The surface this nanobody covers on Ras suppressor protein 1 (RSU1, UniProt Q01730) is a row of strands edged by loops and a short helical stretch, mixing charged, polar and hydrophobic side chains.

Target sequence: SKSLKKLVEESREKNQPEVDMSDRGISSMLDVNGLFSLAHITQLVLSHNKLTTVPPNVAELKNLEVLNFFNNQIEELPTQISSLQKLKHLNLGMNRLNTLPRGFGSSRLLEVLELTYNNLNEHSLPGNFFYLTTLRALYLSDNDFEILPPDIGKLTKLQILSLRDNDLISLPKEIGELTQLKELHIQGNRLTVLPPELGNLDLTGQKQVFKAENNPWVTPIADQFQLGVSHVFEYIRSETYKYLYGRHMQANPEPPKKNNDKSKKISRKPLAAKNK

Starting nanobody: QGQLVESGGGLVQPGGSLRLSCADAGQTFDLWAMAWYRQAPGKERELVARITRRGRTRYADSVKGRFTISRDNAKSTLYLQMNSLKPEDTAMYYCAATLYTEPYDLPSEYDYWGQGTRVTVSA

Here is the predicted structure of the unmutated complex.
């Protein structure tokens, strides 16, 4: 493999728009001489490194469309990340984030946001998070969300929403406003009922995905899952279910206990370490 | 839900070529990372090649230089061009797709699988 110095020099000299520095043991972007002078690059991959922070200098890479920090040890992001106005894909999966910076929702072109395997919950999202109305895919799997904020309904271009393996006790009715949604992954939560408004979505066809296993569904819903996803959606659209749901919400039952067996979730080590 | 359909397999002599295709009927193909896996009789499923949504590729050492993975997002199709085929390439070949934007080699990390297309390289 080429040295980091050679990678930077080749990009500068050949005007190469894509730079891949994955799996190089990098602890600080500031240690990569000349990195921030590469204003022409559109793609920077720093996956599988040892980064704990991202310096504000990232904003100097103003033409970035793809920025990949997958599988690092990042604990916080600079507010300047949102100044990357051409950014379409941001991968922060498998890091140590417990919050996103103020103003994070100011990125105007973001289409894909990967936040899988962090320490996020609903309080981690800045006030303008749901201004990311260009998002087509949002991956929040393997975090600590107990609720999904109602403002999720503002992300009307979403085609993929993954909430796999959180601690969700409910879904907001505004989930039904995501009329472009093709894939919804809610498996591995603490969900007992589905909002009837979910029935507004077309998630049962051959081109769609709805995964909801490993939730403590109430018996009437669990029975429909045994028959198939189409039966679940037919049922939640029914007046019978709307009545059941109303009664359930009026009773305000104590949420199911959290699954203490979270040790079975994927570890925070590199995904490649699982396949040799 | 989420259907991947492989085609292009067949019988070929050593040194020959085949081009496998994998079509996705869904509308989110351009948001997936994808891979080809293969399984010879009596063996575990193994990675052949993978490709990110933006086209970054990785190959198993056994096929590097001979196989090329590619994707056409406008046609929702994944390809595997297999050149210089050897008898040890004989296997069922599977198309796979994943929610992860940075996939690795574990089959368990892929959310969608095709039914497979058989490739036989006869001596």
């Amino acid at each position: 493999s080429k040295s980091l110095k050679k990678l930077v020099e080749e990009s500068r000299e050949k005007n190469q728009p894509e730079v891949d520095m994955s799996d190089r043991g990098i602890s600080s972007m500031l240690d990569v001489n000349g990195l921030f002078s590469l204003a022409h690059i559109t793609q920077l991959v720093l996956s599988h490194n040892k980064l704990t922070t991202v310096p504000p200098n990232v904003a100097e890479l103003k033409n970035l469309e793809v920025l990949n920090f997958f599988n690092n040890q990042i604990e916080e992001l600079p507010t300047q990340i949102s100044s990357l106005q051409k950014l379409k894909h941001l991968n922060l999966g498998m890091n140590r984030l417990n919050t996103l910076p103020r103003g994070f929702g100011s990125s105007r072109l973001l289409e894909v946001l990967e936040l899988t395997y962090n320490n996020l919950n609903e309080h981690s999202l800045p006030g303008n998070f749901f201004y990311l109305t260009t998002l087509r895919a949002l991956y929040l799997s393997d975090n600590d969300f107990e609720i999904l904020p109602p403002d999720i309904g503002k992300l009307t271009k979403l085609q993929i929403l993954s909430l796999r393996d959180n601690d969700l006790i409910s879904l907001p009715k505004e989930i039904g406003e995501l009329t472009q949604l093709k894939e919804l992954h809610i498996q591995g939560n603490r969900l007992t009922v589905l909002p009837p408004e979910l029935g507004n979505l077309d998630l049962t066809g051959q081109k769609q995905v709805f995964k909801a296993e490993n939730n403590p569904w109430v018996t009437p819903i669990a029975d429909q899952f045994q028959l198939g996803v189409s039966h679940v959606f037919e049922y939640i659209r029914s007046e019978t279910y709307k009545y059941l749901y109303g009664r359930h919400m009026q009773a305000n039952p104590e949420p199911p206990k959290k699954n203490n067996d979270k040790s079975k979730k994927i570890s925070r080590k590199p995904l490649a370490a699982k396949n040799k | 839900q989420g259907q991947l359909v492989e085609s292009g397999g067949g019988l070929v002599q050593p040194g020959g070529s085949l081009r496998l295709s994998c079509a996705d009927a869904g509308q989110t193909f351009d948001l997936w990372a994808m891979a080809w896996y293969r399984q010879a009789p009596g063996k575990e499923r193994e990675l052949v090649a993978r490709i990110t949504r933006r086209g970054r590729t990785r190959y198993a050492d056994s096929v590097k230089g001979r196989f090329t993975i590619s994707r056409d997002n406008a046609k929702s199709t994944l390809y595997l061009q297999m050149n210089s085929l050897k008898p040890e390439d004989t296997a069922m070949y599977y198309c796979a797709a994943t929610l992860y934007t940075e996939p690795y080699d574990l089959p368990s990390e892929y959310d969608y699988w095709g039914q497979g297309t058989r490739v036989t390289v006869s001596a």

Every gain, loss and tie below is a computational estimate, as is every structure. Numbering is sequential along each chain and follows no antibody scheme. Each variant is built on and compared with the template, the best design so far.

## Variant 1: R56K

The starting nanobody has no reliably modelled pose, so its contacts are unknown. What does R56K in CDR2 do?

It is predicted to bind worse. Lysine keeps the positive charge, but the pose stays uncertain and no contacts explain the loss.

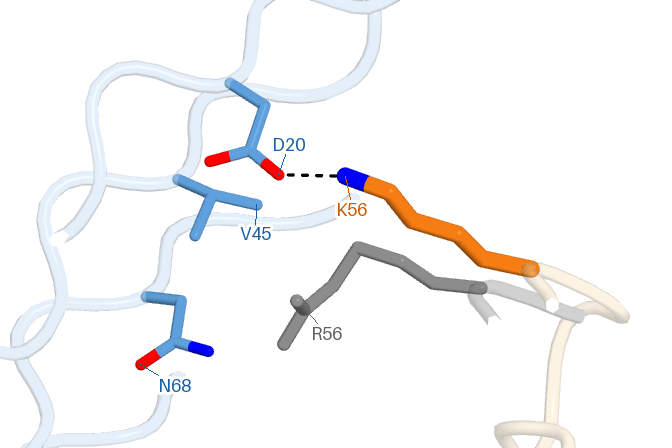
R56K near target D20, V45 and N68, with the old side chain gray, the new one orange and target residues blue. Here and below, any dashes link polar atoms that lie close in one sampled model; the description keeps to bonds found in a majority of the models.

## Variant 2: R56H/Y100V/Y104N

What if the same arginine becomes histidine and two CDR3 tyrosines lose their rings, in R56H/Y100V/Y104N?

This variant underperforms in silico. Without a dependable pose, the three swaps cannot be judged separately.

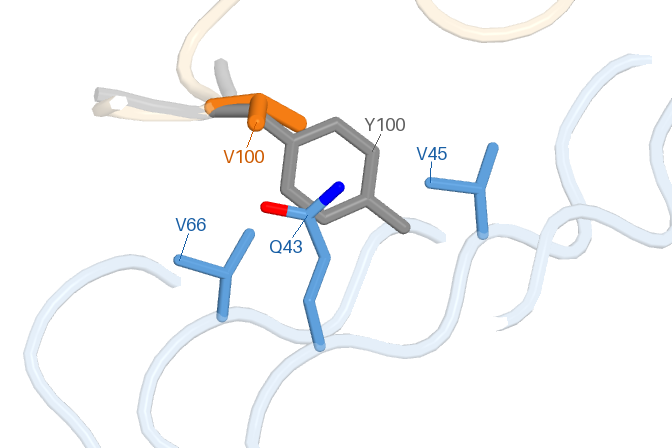
Y100V near target Q43, V45 and V66, with the old binder overlaid on the new pose.

## Variant 3: W32F/Y104L/L106Q

How does the start respond to W32F/Y104L/L106Q, which shrinks a CDR1 aromatic, removes a CDR3 ring and makes a nearby position polar?

The swaps are predicted to weaken binding. Placement is again too uncertain to suggest why, and the start remains the template.

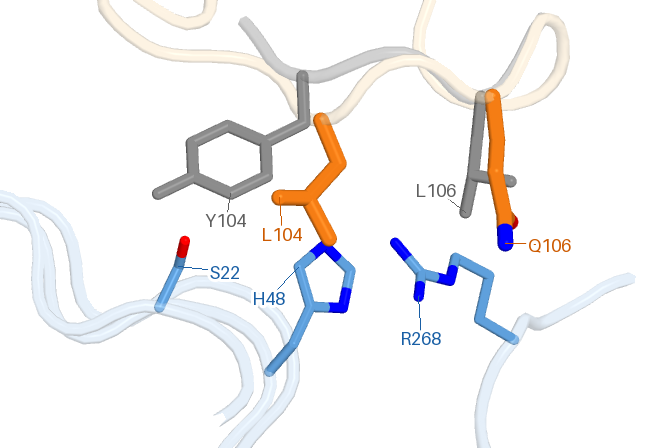
Y104L/L106Q near target S22, H48 and R268, with the old binder overlaid on the new pose.

## Variant 4: W32Y/R53Y/Y104W

What comes of W32Y/R53Y/Y104W, which puts a new aromatic residue in each CDR?

It is predicted to bind far better and becomes the template, now with a defined pose. Binder Y32 lies against target E183 and hydrogen-bonds to it. Y53 does likewise with target H89 and also touches V112, while W104 spreads over target F70, N71, M94, R268 and L271. The tyrosines plausibly suit partly polar sites and the broad indole a greasier patch, though no swap can take the credit alone.

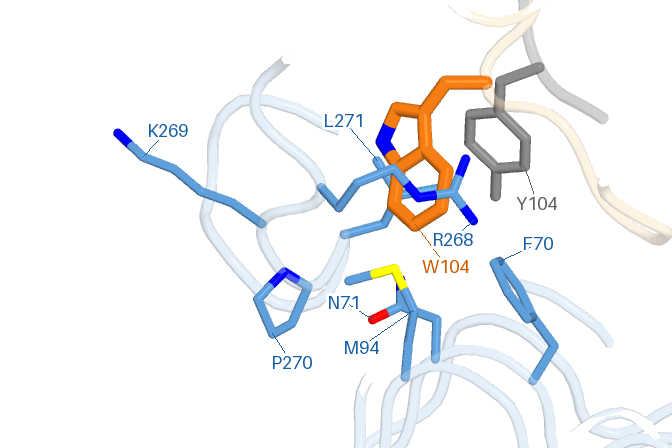
Y104W among target F70, N71, M94, R268 and L271.

## Variant 5: T101W

In CDR3, T101 hydrogen-bonds to target N91 and E114 and rests against Y139. How does T101W fare?

It probably underperforms in silico and is dropped. Tryptophan touches target V66, N68, L90, N91 and E114 but loses threonine's hydrogen bonds. Added bulk seems a poor substitute for that polar fit, even with a new salt bridge from binder R56 to target E18.

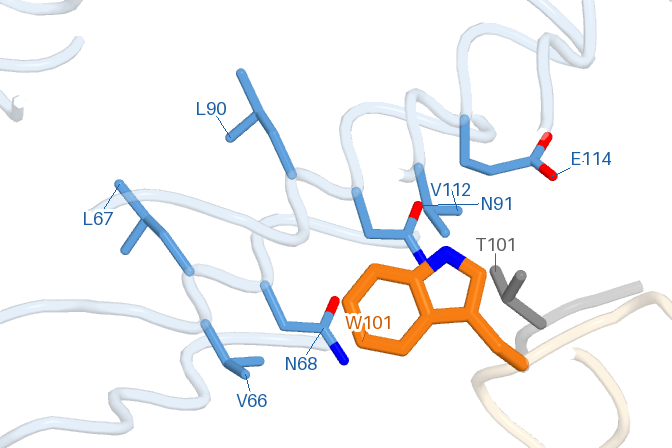
T101W among target V66, N68, L90, N91 and E114.

## Variant 6: Y32A

Y32 in CDR1 both touches and hydrogen-bonds to target E183. What follows from Y32A?

The variant is predicted to bind far worse, and its pose becomes uncertain. Alanine has neither ring nor hydroxyl, suggesting that one or both help anchor this loop.

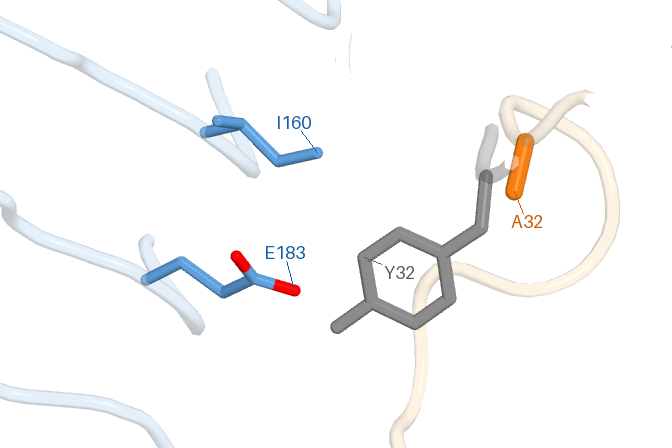
Y32A beside target I160 and E183.

## Variant 7: T28N

T28 in CDR1 sits against target I160 and K182 and hydrogen-bonds to E183. What is the effect of T28N?

The swap is predicted to weaken binding. Asparagine keeps the I160 contact and the E183 bond but leaves K182, and binder Q27 loses its hydrogen bond to target Q208. Threonine's compact, branched shape may fit this partly hydrophobic spot better.

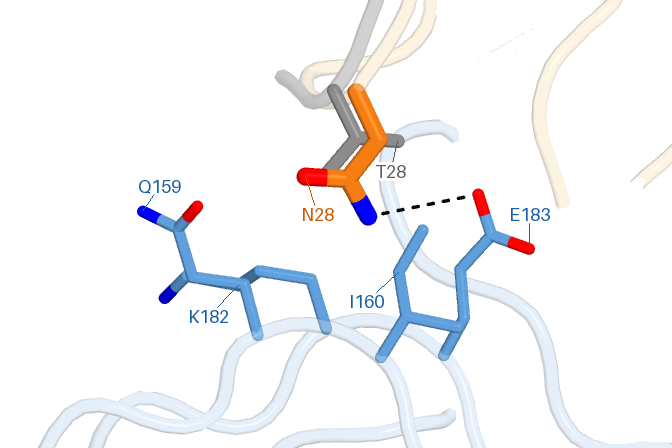
T28N beside target Q159, I160, K182 and E183.

## Variant 8: L31I

L31 in CDR1 nestles against target R136, A137 and I160. What happens with the isomeric swap L31I?

It underperforms in silico by a wide margin, with no trustworthy pose. Hydrophobicity hardly changes, so shape is the likely cause: branching nearer the backbone may spoil the fit or distort the loop.

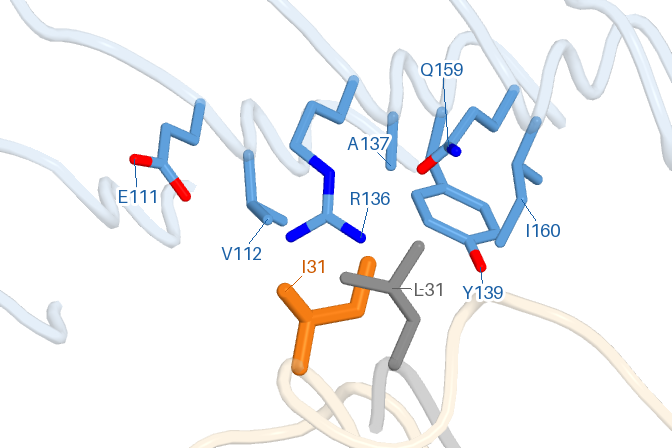
L31I among target R136, A137, Y139 and I160.

## Variant 9: Q27L

Q27 in CDR1 contacts target K182 and K207 and hydrogen-bonds to Q208. Where does Q27L rank?

It is predicted to bind far better and becomes the template. Leucine only grazes target E183 and V209, but the binder's framework Q1 gains hydrogen bonds to the target backbone at L203, Q208 and F210. The benefit may therefore be indirect, letting the N-terminus settle, although binder Y112 loses contact with target E183 and V209.

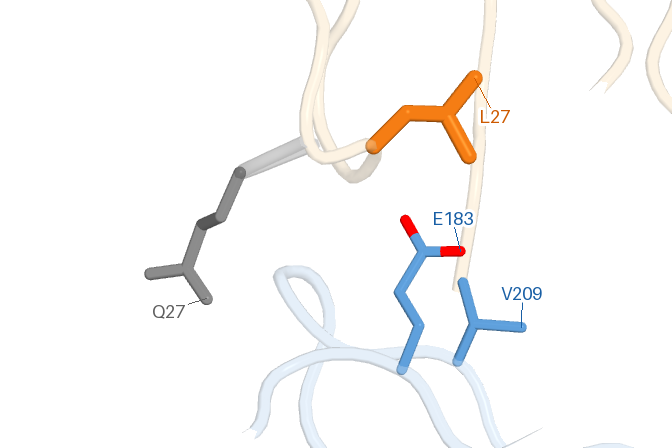
Q27L near target E183 and V209, with the old binder overlaid on the new pose.

## Variant 10: R54S

R54 in CDR2 leans on target H89 and hydrogen-bonds to it. What does R54S change?

Predicted binding is about the same, so the template stands. Serine merely brushes target Q43 and H89, suggesting that arginine's bond is dispensable, though hydrogen bonds also rearrange around the binder's N-terminus.

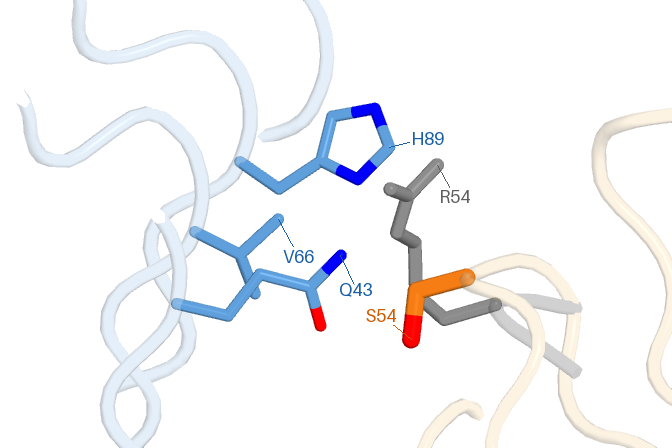
R54S beside target Q43, V66 and H89.

## Variant 11: R54Q

And if that arginine on target H89 gives way to glutamine, in R54Q?

This variant outperforms the template in silico and replaces it. Q54 lies against target V66 and H89, and binder D111 gains a salt bridge to target K211, while Q1 sheds some contacts. A neutral, medium-length side chain may fill space that serine cannot, though the distant bridge could also contribute.

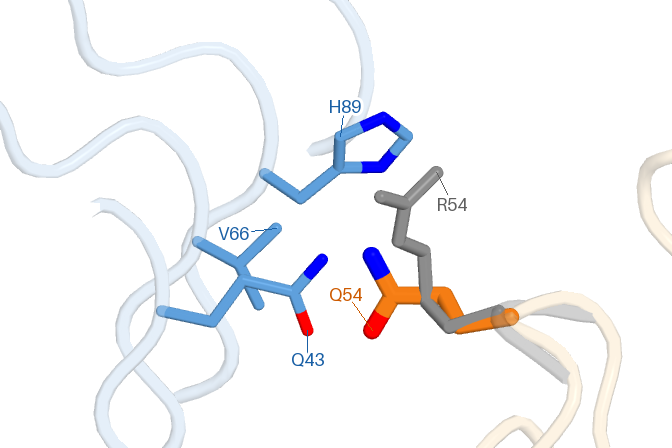
R54Q beside target Q43, V66 and H89.

## Variant 12: T28H/E102Y/W104V

Binder T28 engages target I160 and E183. In CDR3, E102 hydrogen-bonds to target N68 and touches F70, while W104 covers target H48, F70, N71, M94 and L271. How does T28H/E102Y/W104V compare?

It is predicted to bind far worse, and no clear pose remains. Valine probably cannot span the indole's patch, but the other swaps also replace hydrogen-bonding side chains, so the cause is unresolved.

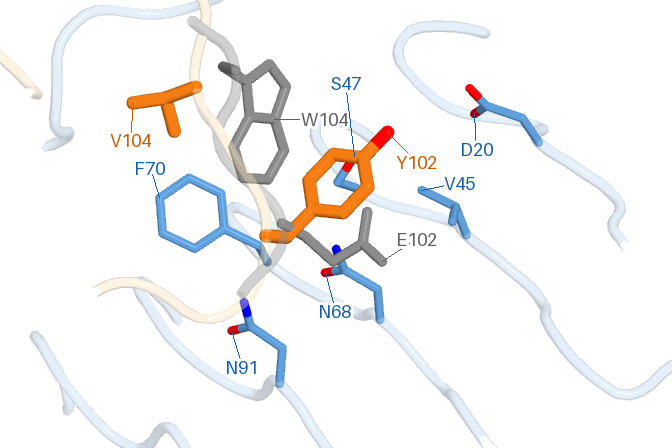
E102Y/W104V near target S47, N68, F70 and N91, with the old binder overlaid on the new pose.

## Variant 13: Y100L

Y100 in CDR3 rests on target R164. What does Y100L do?

The two designs roughly tie in silico, and tyrosine stays. Leucine makes no lasting target contact, so the ring seems to add little, although shifting contacts elsewhere may mask its contribution.

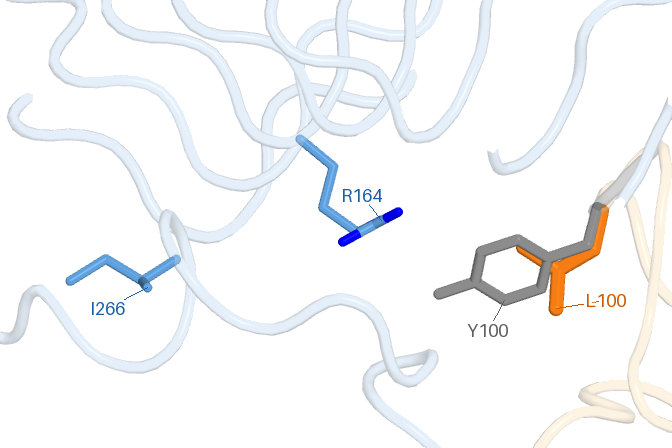
Y100L near target R164 and I266.

## Variant 14: Q54F

Binder Q54 meets target V66 and H89. What results from placing a ring there with Q54F?

The swap is predicted to weaken binding. Phenylalanine keeps V66 but loses H89, and binder T28 loses a hydrogen bond to target E183. Arginine, serine and glutamine all rank higher, so this site may prefer a polar side chain to a rigid hydrophobic ring.

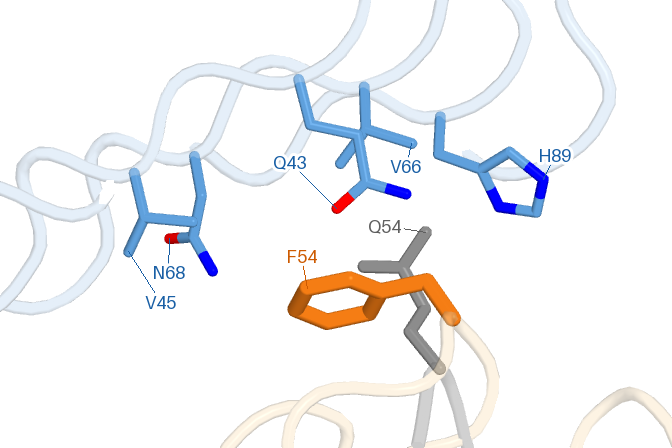
Q54F among target Q43, V45, V66, N68 and H89.

## What the predictions favor

Variant 11 ranks best overall. It carries Q27L/W32Y/R53Y/R54Q/Y104W and is predicted to bind far better than the start.

Its sequence: QGQLVESGGGLVQPGGSLRLSCADAGLTFDLYAMAWYRQAPGKERELVARITYQGRTRYADSVKGRFTISRDNAKSTLYLQMNSLKPEDTAMYYCAATLYTEPWDLPSEYDYWGQGTRVTVSA

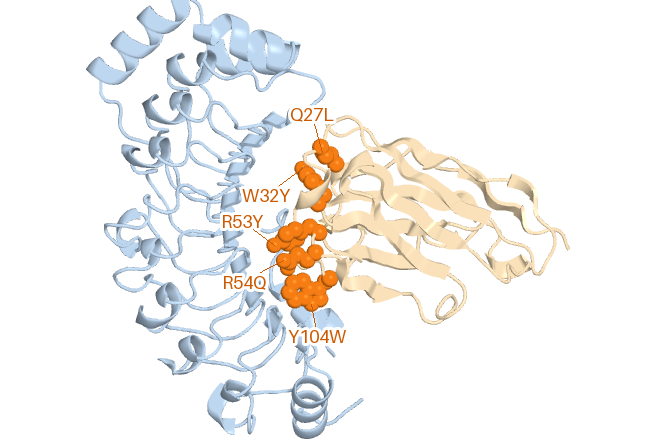
The final complex, with the target pale blue, the binder pale orange and side chains that differ from the start as orange spheres.

In CDR1, the predictions favor T28 and Y32 hydrogen-bonding to target E183, with L31 against target R136 and I160. Leucine is preferred to glutamine at binder position 27, apparently indirectly. In CDR2, they favor Y53 and a medium-sized polar Q54 around target H89. In CDR3, they favor a broad W104 over target F70 and M94, and probably a small, polar T101 bonding to target N91 and E114. Y53 and W104 are supported only by combined swaps.

Modelled salt bridges join binder D30, R56 and D111 to target R136, D20 and K211 respectively, and binder position 100 tolerates leucine. The swaps to avoid are asparagine at 28, isoleucine at 31, alanine at 32, phenylalanine at 54 and probably tryptophan at 101.